# Side-chain substitutions in a minibinder against a glycosyl-hydrolase 97 domain protein

The target was a bacterial protein containing a glycosyl-hydrolase 97 C-terminal oligomerisation domain. The site centred on a largely hydrophobic β-strand, bordered by loops and short helical segments. All structures and binding outcomes described here were computed, and none was measured in an assay.

Target sequence: MLYEGVRGMESSGLKRRARHETILPFARYLAGPTDYTTMIFTDRRRDSTWAHQIACLATFHSPILTIAAHPQSVLDNPALDVIKSIKAVWDETIVLPESKIGELSIFARRSGQMWIVAVMSAGPVRTIRVPLAFLGEGDYKATLVHDVADNPAAVKVENTTLDHRGSLEVQLQSGGGFVGRFVK

Starting minibinder, 67 residues: DPTRWKVYNVRVRDLDSDDGDEYYFLVLVHPSYVKDEDATKRRLRRRFRRRFRFLPNITVNVERIEL

Co-folded model of the target and the binder:
Amino acid sequence: MLYEGVRGMESSGLKRRARHETILPFARYLAGPTDYTTMIFTDRRRDSTWAHQIACLATFHSPILTIAAHPQSVLDNPALDVIKSIKAVWDETIVLPESKIGELSIFARRSGQMWIVAVMSAGPVRTIRVPLAFLGEGDYKATLVHDVADNPAAVKVENTTLDHRGSLEVQLQSGGGFVGRFVK
Amino acid sequence: DPTRWKVYNVRVRDLDSDDGDEYYFLVLVHPSYVKDEDATKRRLRRRFRRRFRFLPNITVNVERIEL
């Protein structure tokens, strides 16, 4: 039986998980003995999507992050390659100005020649535009992890080529998310 | 790679459970906080034993893994 949800784990009781997770990136941090549980792929994700949960991993900064999942669940995820790319140490972090505490979190982070953009939403279905001006010059191979319409327990992975002059049109499901990896 | 998360598989088994309940966690530890592998595993075992203190008879297994 695969499970997590222990006493003292703050996230196990959250009814408004998506909203809570769009506030936390702007708090100083998840301090003290309480870990935050992220990348929750079970029903305990509440009103968030799988893409939102993966975006949490790329957004939260903490000495320790707990993933309440059997290792095989991560290995079977279609976004595995992107998940494995998410670093603990970043060279640069940009919070895009479209972010709004409690509603929408958009972080761009760089490690070497790789950028990760992570989007978490606490709102209804909406389309946002993510400018790519944070990228350096040249073509990037982009791996994009999208919400799936009407299925919060799924992601769609898209591979394409983009450069800094473009933008992404991202459709977010309710409590949705998005992760983009850009590598030169 | 000093930029990657150190990943630990944590398994908590309830020895009194009729269904053989097991609780699975992946714990990502920032590389700057892992000076001693064995010490880190001991800290994680203590942490999860504390979290599950409402269960009187458990085992906590911690293994370093690569995803």

The binder's second strand lay along target residues I64 to A69, and its helix faced target D35. Each round altered the binder and compared it with the baseline, the best design up to that point, beginning with the starting sequence.

## Round 1: W5T and H30D

Binder loop residue W5 packed against target L65, K87 and A88 and hydrogen-bonded to the K87 backbone. Binder H30, also in a loop, contacted and hydrogen-bonded to target P63 and A88. Once both were replaced, the binder was predicted to grip more loosely than the baseline.

T5 only grazed the target, and D30 kept the backbone bond to P63 but lost A88. The smaller side chains probably left this patch underfilled, although their effects could not be separated.

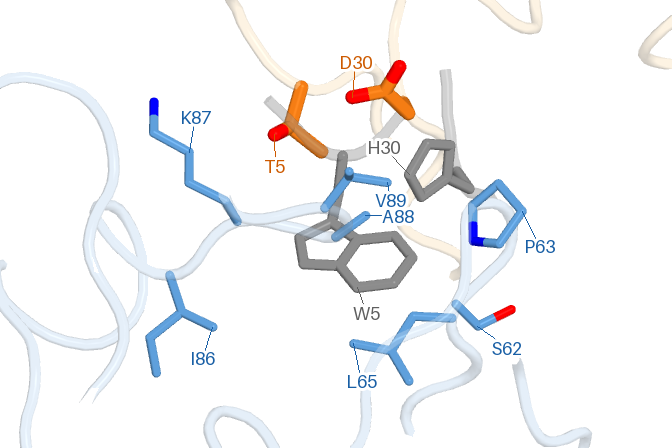
W5T and H30D near target P63, L65, K87 and A88, with old side chains in gray, new ones in orange and target residues in blue. Here and below, any dashes link polar atoms that lie close in one sampled model; the text follows the consensus of the predictions, so the two can differ.

## Round 2: Y24K

Y24, on the binder's second strand, rested against target H70. The lysine variant was predicted to be a looser binder than the baseline.

K24 lay against target P71 instead, and neighbouring binder F25 lost its packing with target T66 and A68. A flexible, charged chain may have supported this end of the strand less well than a flat ring.

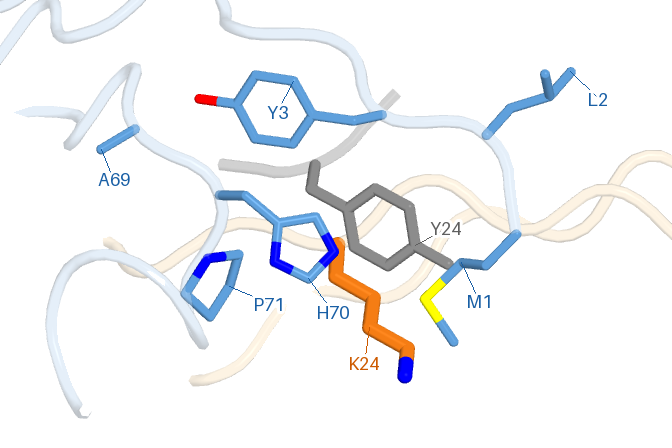
Y24K beside target A69, H70 and P71.

## Round 3: D1Y and R51I

The binder's N-terminal D1 formed a salt bridge with target K87, while R51, in the helix, brushed target R7, M9, D35 and T66. Together, the substitutions reduced predicted binding.

The pose shifted: Y1 made a backbone hydrogen bond to K87, I51 met target E10, and binder T3 lost its backbone bonds to target A88 and V89. Either substitution could have caused the rearrangement.

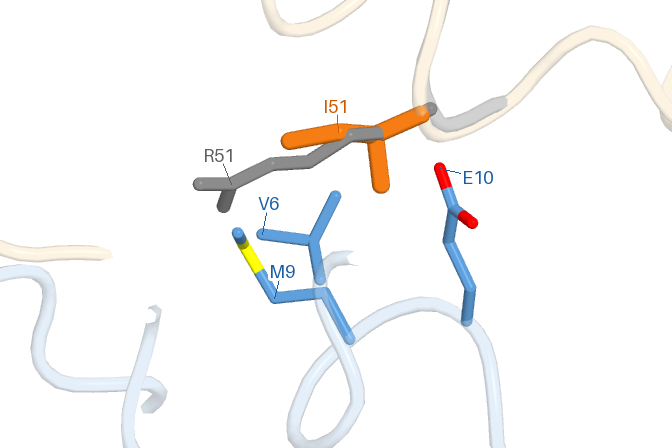
R51I near target V6, M9 and E10, with the old binder laid onto the new pose.

## Round 4: L26P

Binder L26 made a backbone hydrogen bond with target I67 and nestled against I67, P71 and V74. In the computed comparison with the proline variant, the baseline held a large advantage.

The variant could not be placed reliably on the target. Proline lacks a backbone NH and fits poorly within β-strands, so it probably disrupted both strand pairing and hydrophobic packing.

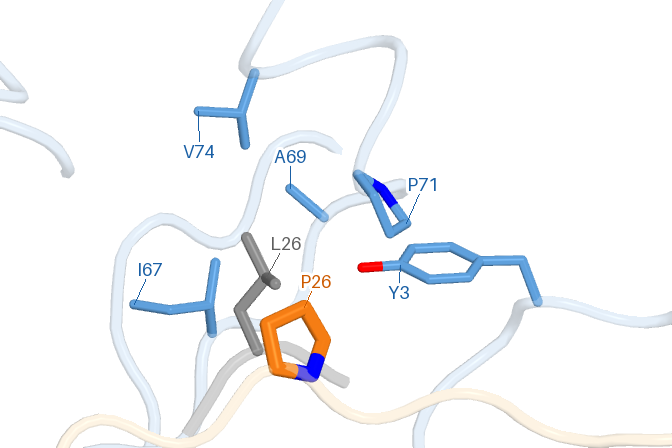
L26P near target I67, P71 and V74.

## Round 5: V27W and R47S

V27, on the binder's second strand, lightly touched target I64, L65 and T66. R47, in its helix, formed a salt bridge with target D35. With both substitutions made, the binder was expected to hold more loosely than the baseline.

No dependable binding arrangement emerged. Added bulk on the strand and removal of the charge pair were both plausible causes.

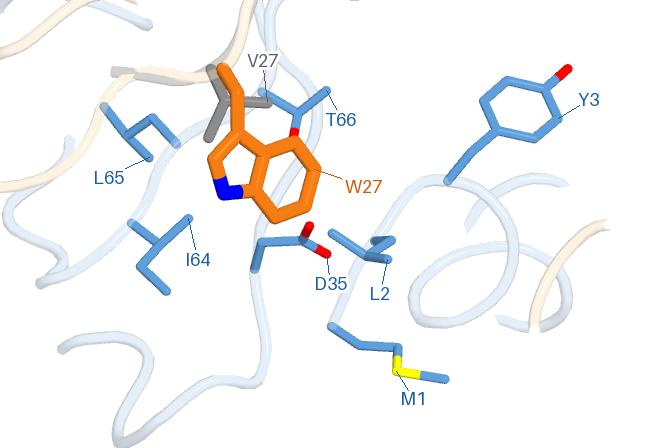
V27W near target I64, L65 and T66.

## Round 6: L67Q

The binder's C-terminal L67 made a backbone hydrogen bond to target K84. The glutamine variant was predicted to bind far more weakly than the baseline.

Its position on the target was uncertain. The backbone bond alone did not explain this, since glutamine could also make it. Leucine may have suited the nearby nonpolar target residues V74 and L75 better than a polar amide did.

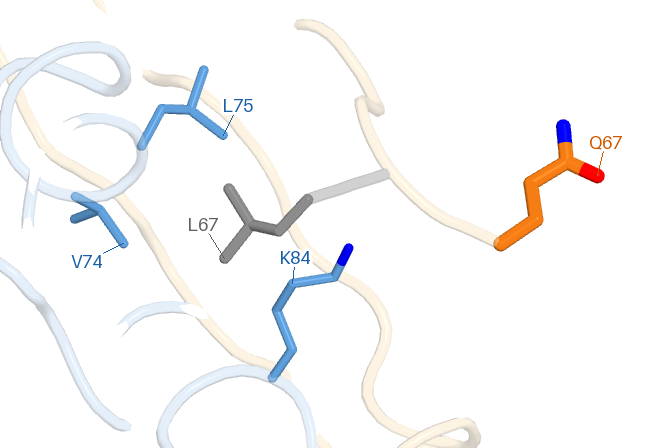
L67Q near target V74, L75 and K84, with the variant laid onto the earlier design's pose.

## Round 7: L26F and F52W

Binder L26 sat against target I67, P71 and V74, whereas F52, in the helix, had no consistent target contact. Enlarging both sharply reduced predicted binding.

The modelled complex was too uncertain to interpret. Phenylalanine may have overfilled the space occupied by leucine, or tryptophan may have disturbed the binder's own packing.

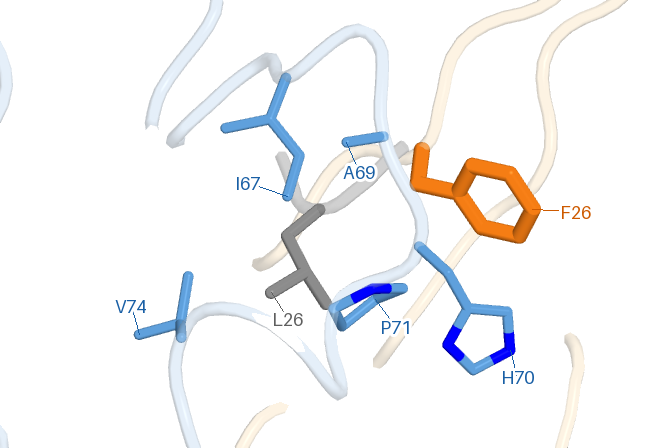
L26F near target I67, P71 and V74.

## Round 8: V27W

Binder V27, which skimmed target I64 to T66, was now replaced alone. The prediction favoured the baseline by a wide margin.

Again no reliable pose was found, so tryptophan was sufficient for that effect with R47 intact. The valine probably occupied a space too tight for an indole ring. The contacts did not explain why the double substitution in round 5 had fared less badly.

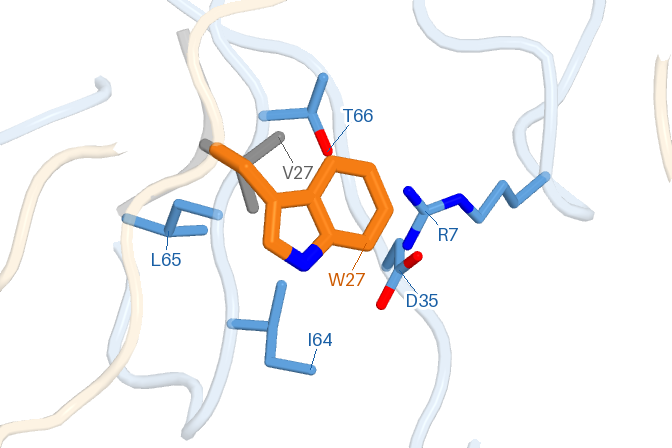
V27W near target D35, I64, L65 and T66.

## Round 9: H30Y and R47K

Binder H30 lay against target P63 and A88, and binder R47 paired with target D35. After both substitutions, the binder was predicted to grip about as tightly as the baseline, which was retained.

Y30 kept the backbone bond to P63 and extended to target S62 and H61, hydrogen-bonding to the latter. K47 lost the salt bridge despite its positive charge, and binder T3 lost target V89. Gains and losses may have cancelled.

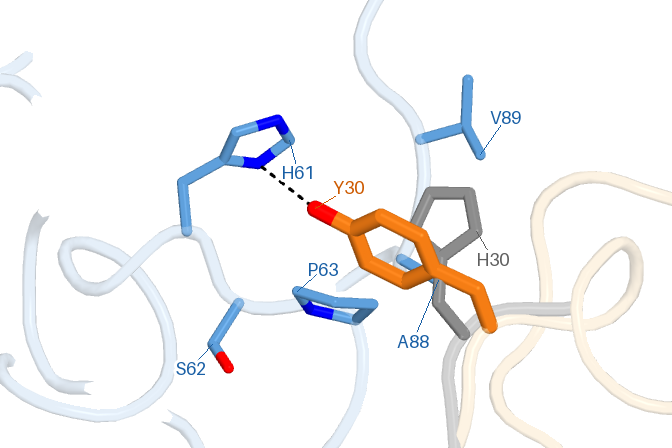
H30Y among target H61, S62, P63 and A88.

## Round 10: P2Q

P2, in the binder's N-terminal loop, made only glancing contact with target V89. The glutamine variant was predicted to be a tighter binder and became the baseline.

Q2 touched V89 just as lightly, and binder T3 stopped packing against target K87, so the contacts offered no explanation. Removing proline's backbone constraint may have let the terminus settle more favourably.

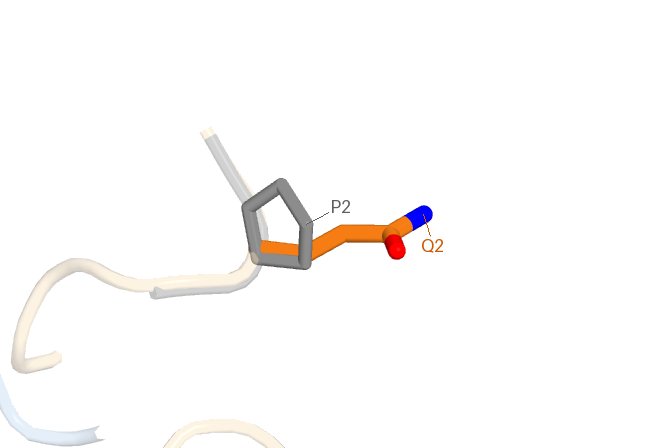
P2Q, with no target residue close enough to be drawn.

## Round 11: R51V

In the new baseline, binder R51 leaned on target V6. Substituting valine lowered predicted binding.

V51 still reached V6, but binder N9 lost target P71 and binder L67 lost its bond to target K84. A short, β-branched residue may have suited the helix poorly, as might the isoleucine in round 3. Neither could offer hydrogen bonds to the polar target residues nearby.

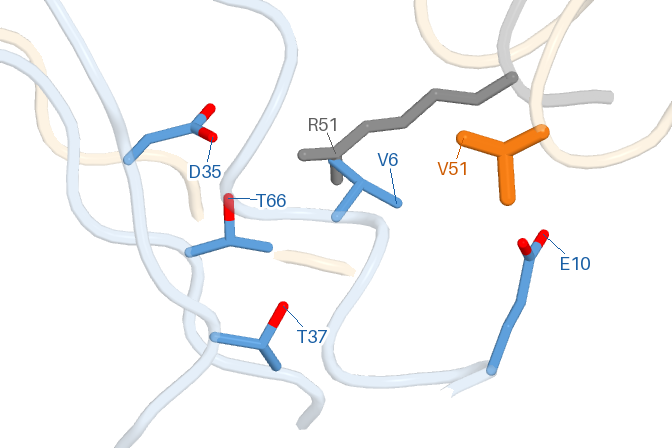
R51V near target V6, E10, D35 and T37.

## Round 12: F52I

Binder F52 also packed against target V6 in this baseline. Against the isoleucine variant, the baseline had a large predicted advantage.

I52 made no persistent target contact, and binder N9 lost target P71. These changes seemed small for such an effect, so phenylalanine's particular shape may also have helped position the helix within the binder.

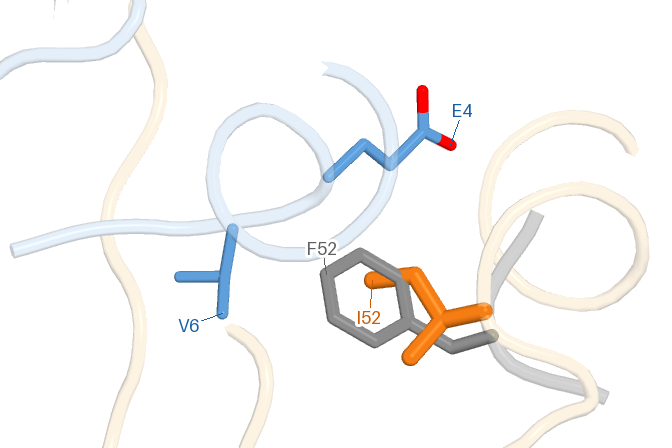
F52I near target E4 and V6.

## Round 13: R4S and R47L

Binder loop residue R4 grazed target K84, K87 and A88, and binder R47 formed its salt bridge with target D35. Once both arginines were replaced, the modelled grip was looser than the baseline's.

S4 remained peripheral, and L47 had no lasting target contact. Losing the salt bridge may have contributed, but round 9 had lost it without a net cost, and R4S was not tested alone.

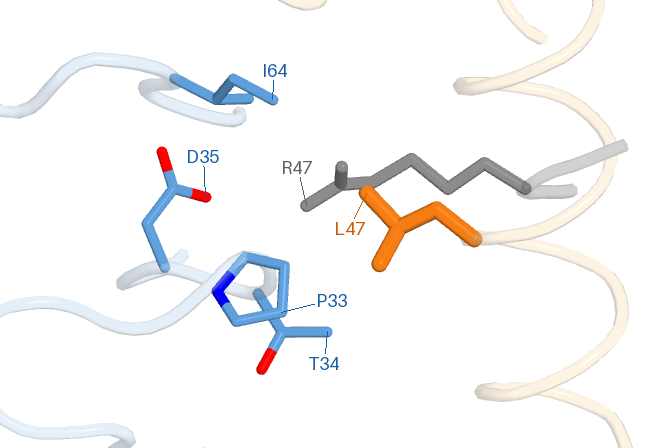
R47L near target T34, D35 and I64.

## Round 14: D21A and V29N

Binder loop residue D21 rested on target Y3, while V29, on the second strand, lightly touched target P63 and I64. The variant was predicted to be a weaker binder than the baseline.

A21 no longer held contact with the target, and N29 kept only the same faint contacts as valine. Either the lost Y3 contact or asparagine's poorer fit to a hydrophobic strand could have been responsible.

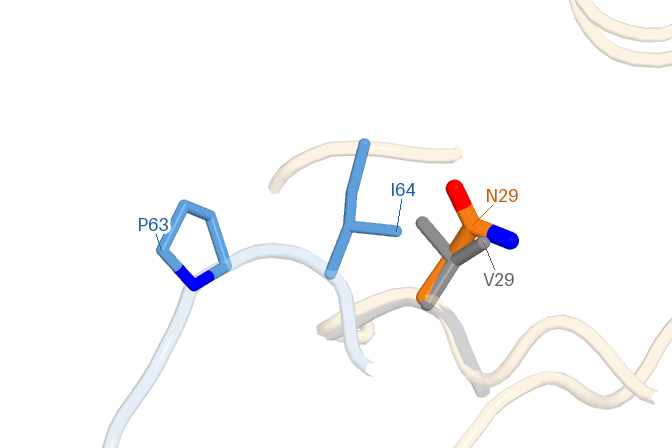
V29N beside target P63 and I64.

## Round 15: F48A and L67M

F48, in the binder's helix, just reached target T66, and binder L67 bonded through its backbone to target K84. This pair greatly reduced predicted binding.

No trustworthy pose was obtained. Alanine may have left a cavity beneath the helix. Alternatively, position 67 may have needed leucine's branched shape, which both methionine and glutamine lack.

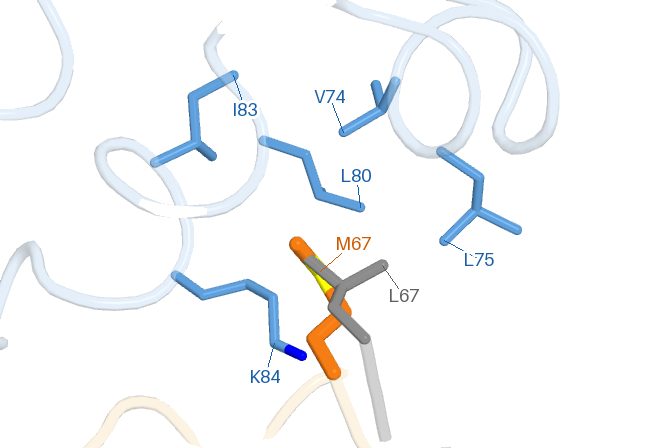
L67M near target V74, L75 and K84.

## Round 16: W5R and Y33F

Binder W5 covered target L65, K87 and A88, and binder loop residue Y33 lay on target P63. The computed comparison strongly favoured the baseline over this variant.

F33 preserved the P63 contact. R5 kept the hydrogen bond to the K87 backbone but lost L65, and the binder's D1 salt bridge and T3 backbone bond to target A88 disappeared. A positive charge beside K87, in place of a ring, seemed the likelier cause, though it was not isolated.

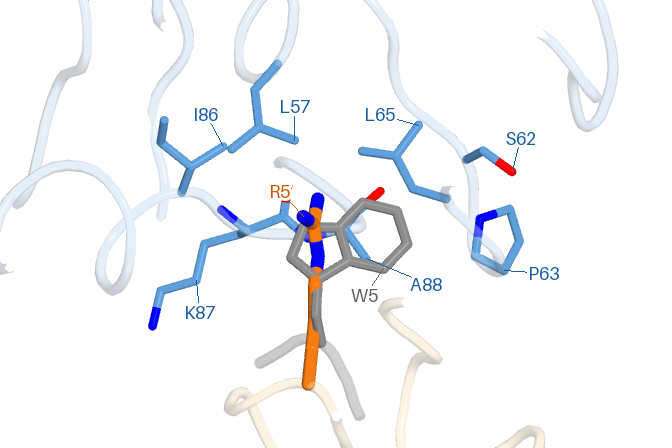
W5R near target L65, K87 and A88.

## Round 17: N9A and Y24W

N9, on the binder's first strand, packed against target P71. Binder Y24 contacted target L2 and H70 and made a backbone bond with A69. With both substituted, the binder was predicted to grip more tightly, and it became the baseline.

W24 kept the A69 bond and spanned H70 and P71, while A9 only brushed P71. Alanine may have made room for the larger ring, but neither substitution could be credited separately.

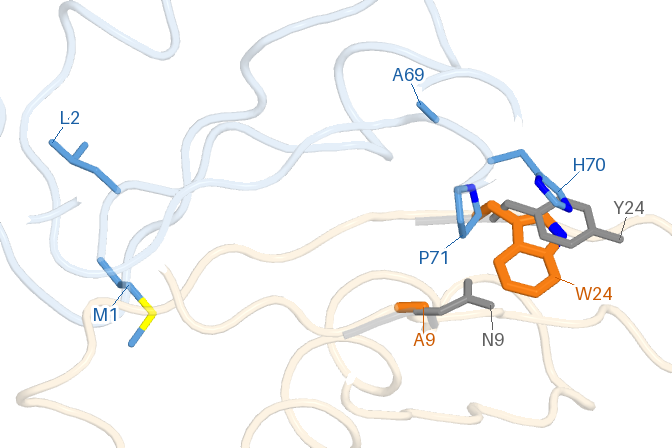
Y24W and N9A around target A69, H70 and P71.

## Round 18: W5Y and F54H

Binder W5 still packed against target L65, K87 and A88, and binder loop residue F54 lay against target R7. The variant was predicted to bind more tightly than the baseline, and both substitutions were kept.

Y5 retained that packing, added target I86, and hydrogen-bonded to the backbone of S62 instead of K87. H54 had no regular target contact. Binder R51 gained a hydrogen bond to target T37, while D1 lost its salt bridge and T3 lost target V89. Tyrosine's ring and hydroxyl plausibly suited this patch, although F54H may have contributed.

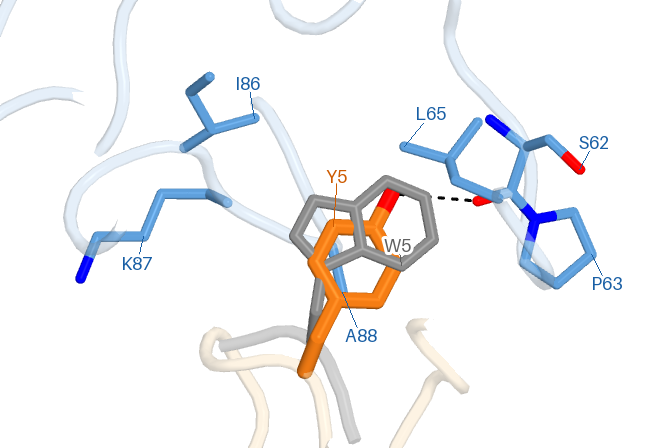
W5Y among target S62, L65, I86, K87 and A88.

## Final design

The best design, from round 18, carried P2Q, W5Y, N9A, Y24W and F54H. It was predicted to bind far better than the starting design, with a confidently modelled interface.

Final sequence: DQTRYKVYAVRVRDLDSDDGDEYWFLVLVHPSYVKDEDATKRRLRRRFRRRFRHLPNITVNVERIEL

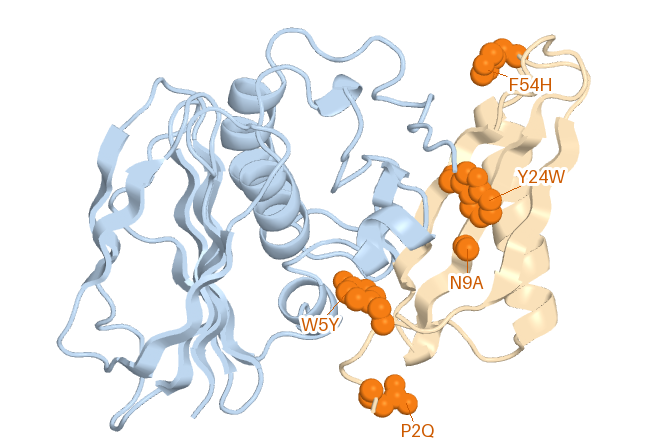
The final complex, with the target in pale blue, the binder in pale orange and side chains that differ from the start as orange spheres.

## What the predictions favour at this site

The predictions favoured a binder strand paired with the target's, through backbone bonds from binder positions 24, 26, 28 and 30 to target A69, I67, L65 and P63. Along it, the best design placed F25 against target T66 and A68, leucines at 26 and 28 against target I67, and a compact valine at 27.

Aromatic residues were favoured at both ends of this pairing: tryptophan at binder position 24, with alanine at 9, over target H70 and P71, and tyrosine at 5 between target L65 and I86 to A88. Binder H30 and Y33 covered target P63, and L67 rested on target V74, L75 and K84. On the polar flank, binder R47 and R51 reached target D35 and T37, although the salt bridge did not appear indispensable. Away from the main contacts, glutamine was preferred to proline at binder position 2, and phenylalanine to isoleucine at 52.

Single substitutions argued against proline at binder position 26, tryptophan at 27, lysine at 24, valine at 51 and glutamine at 67. Paired substitutions suggested, less firmly, avoiding a small or charged residue at 5 and a larger one at 26.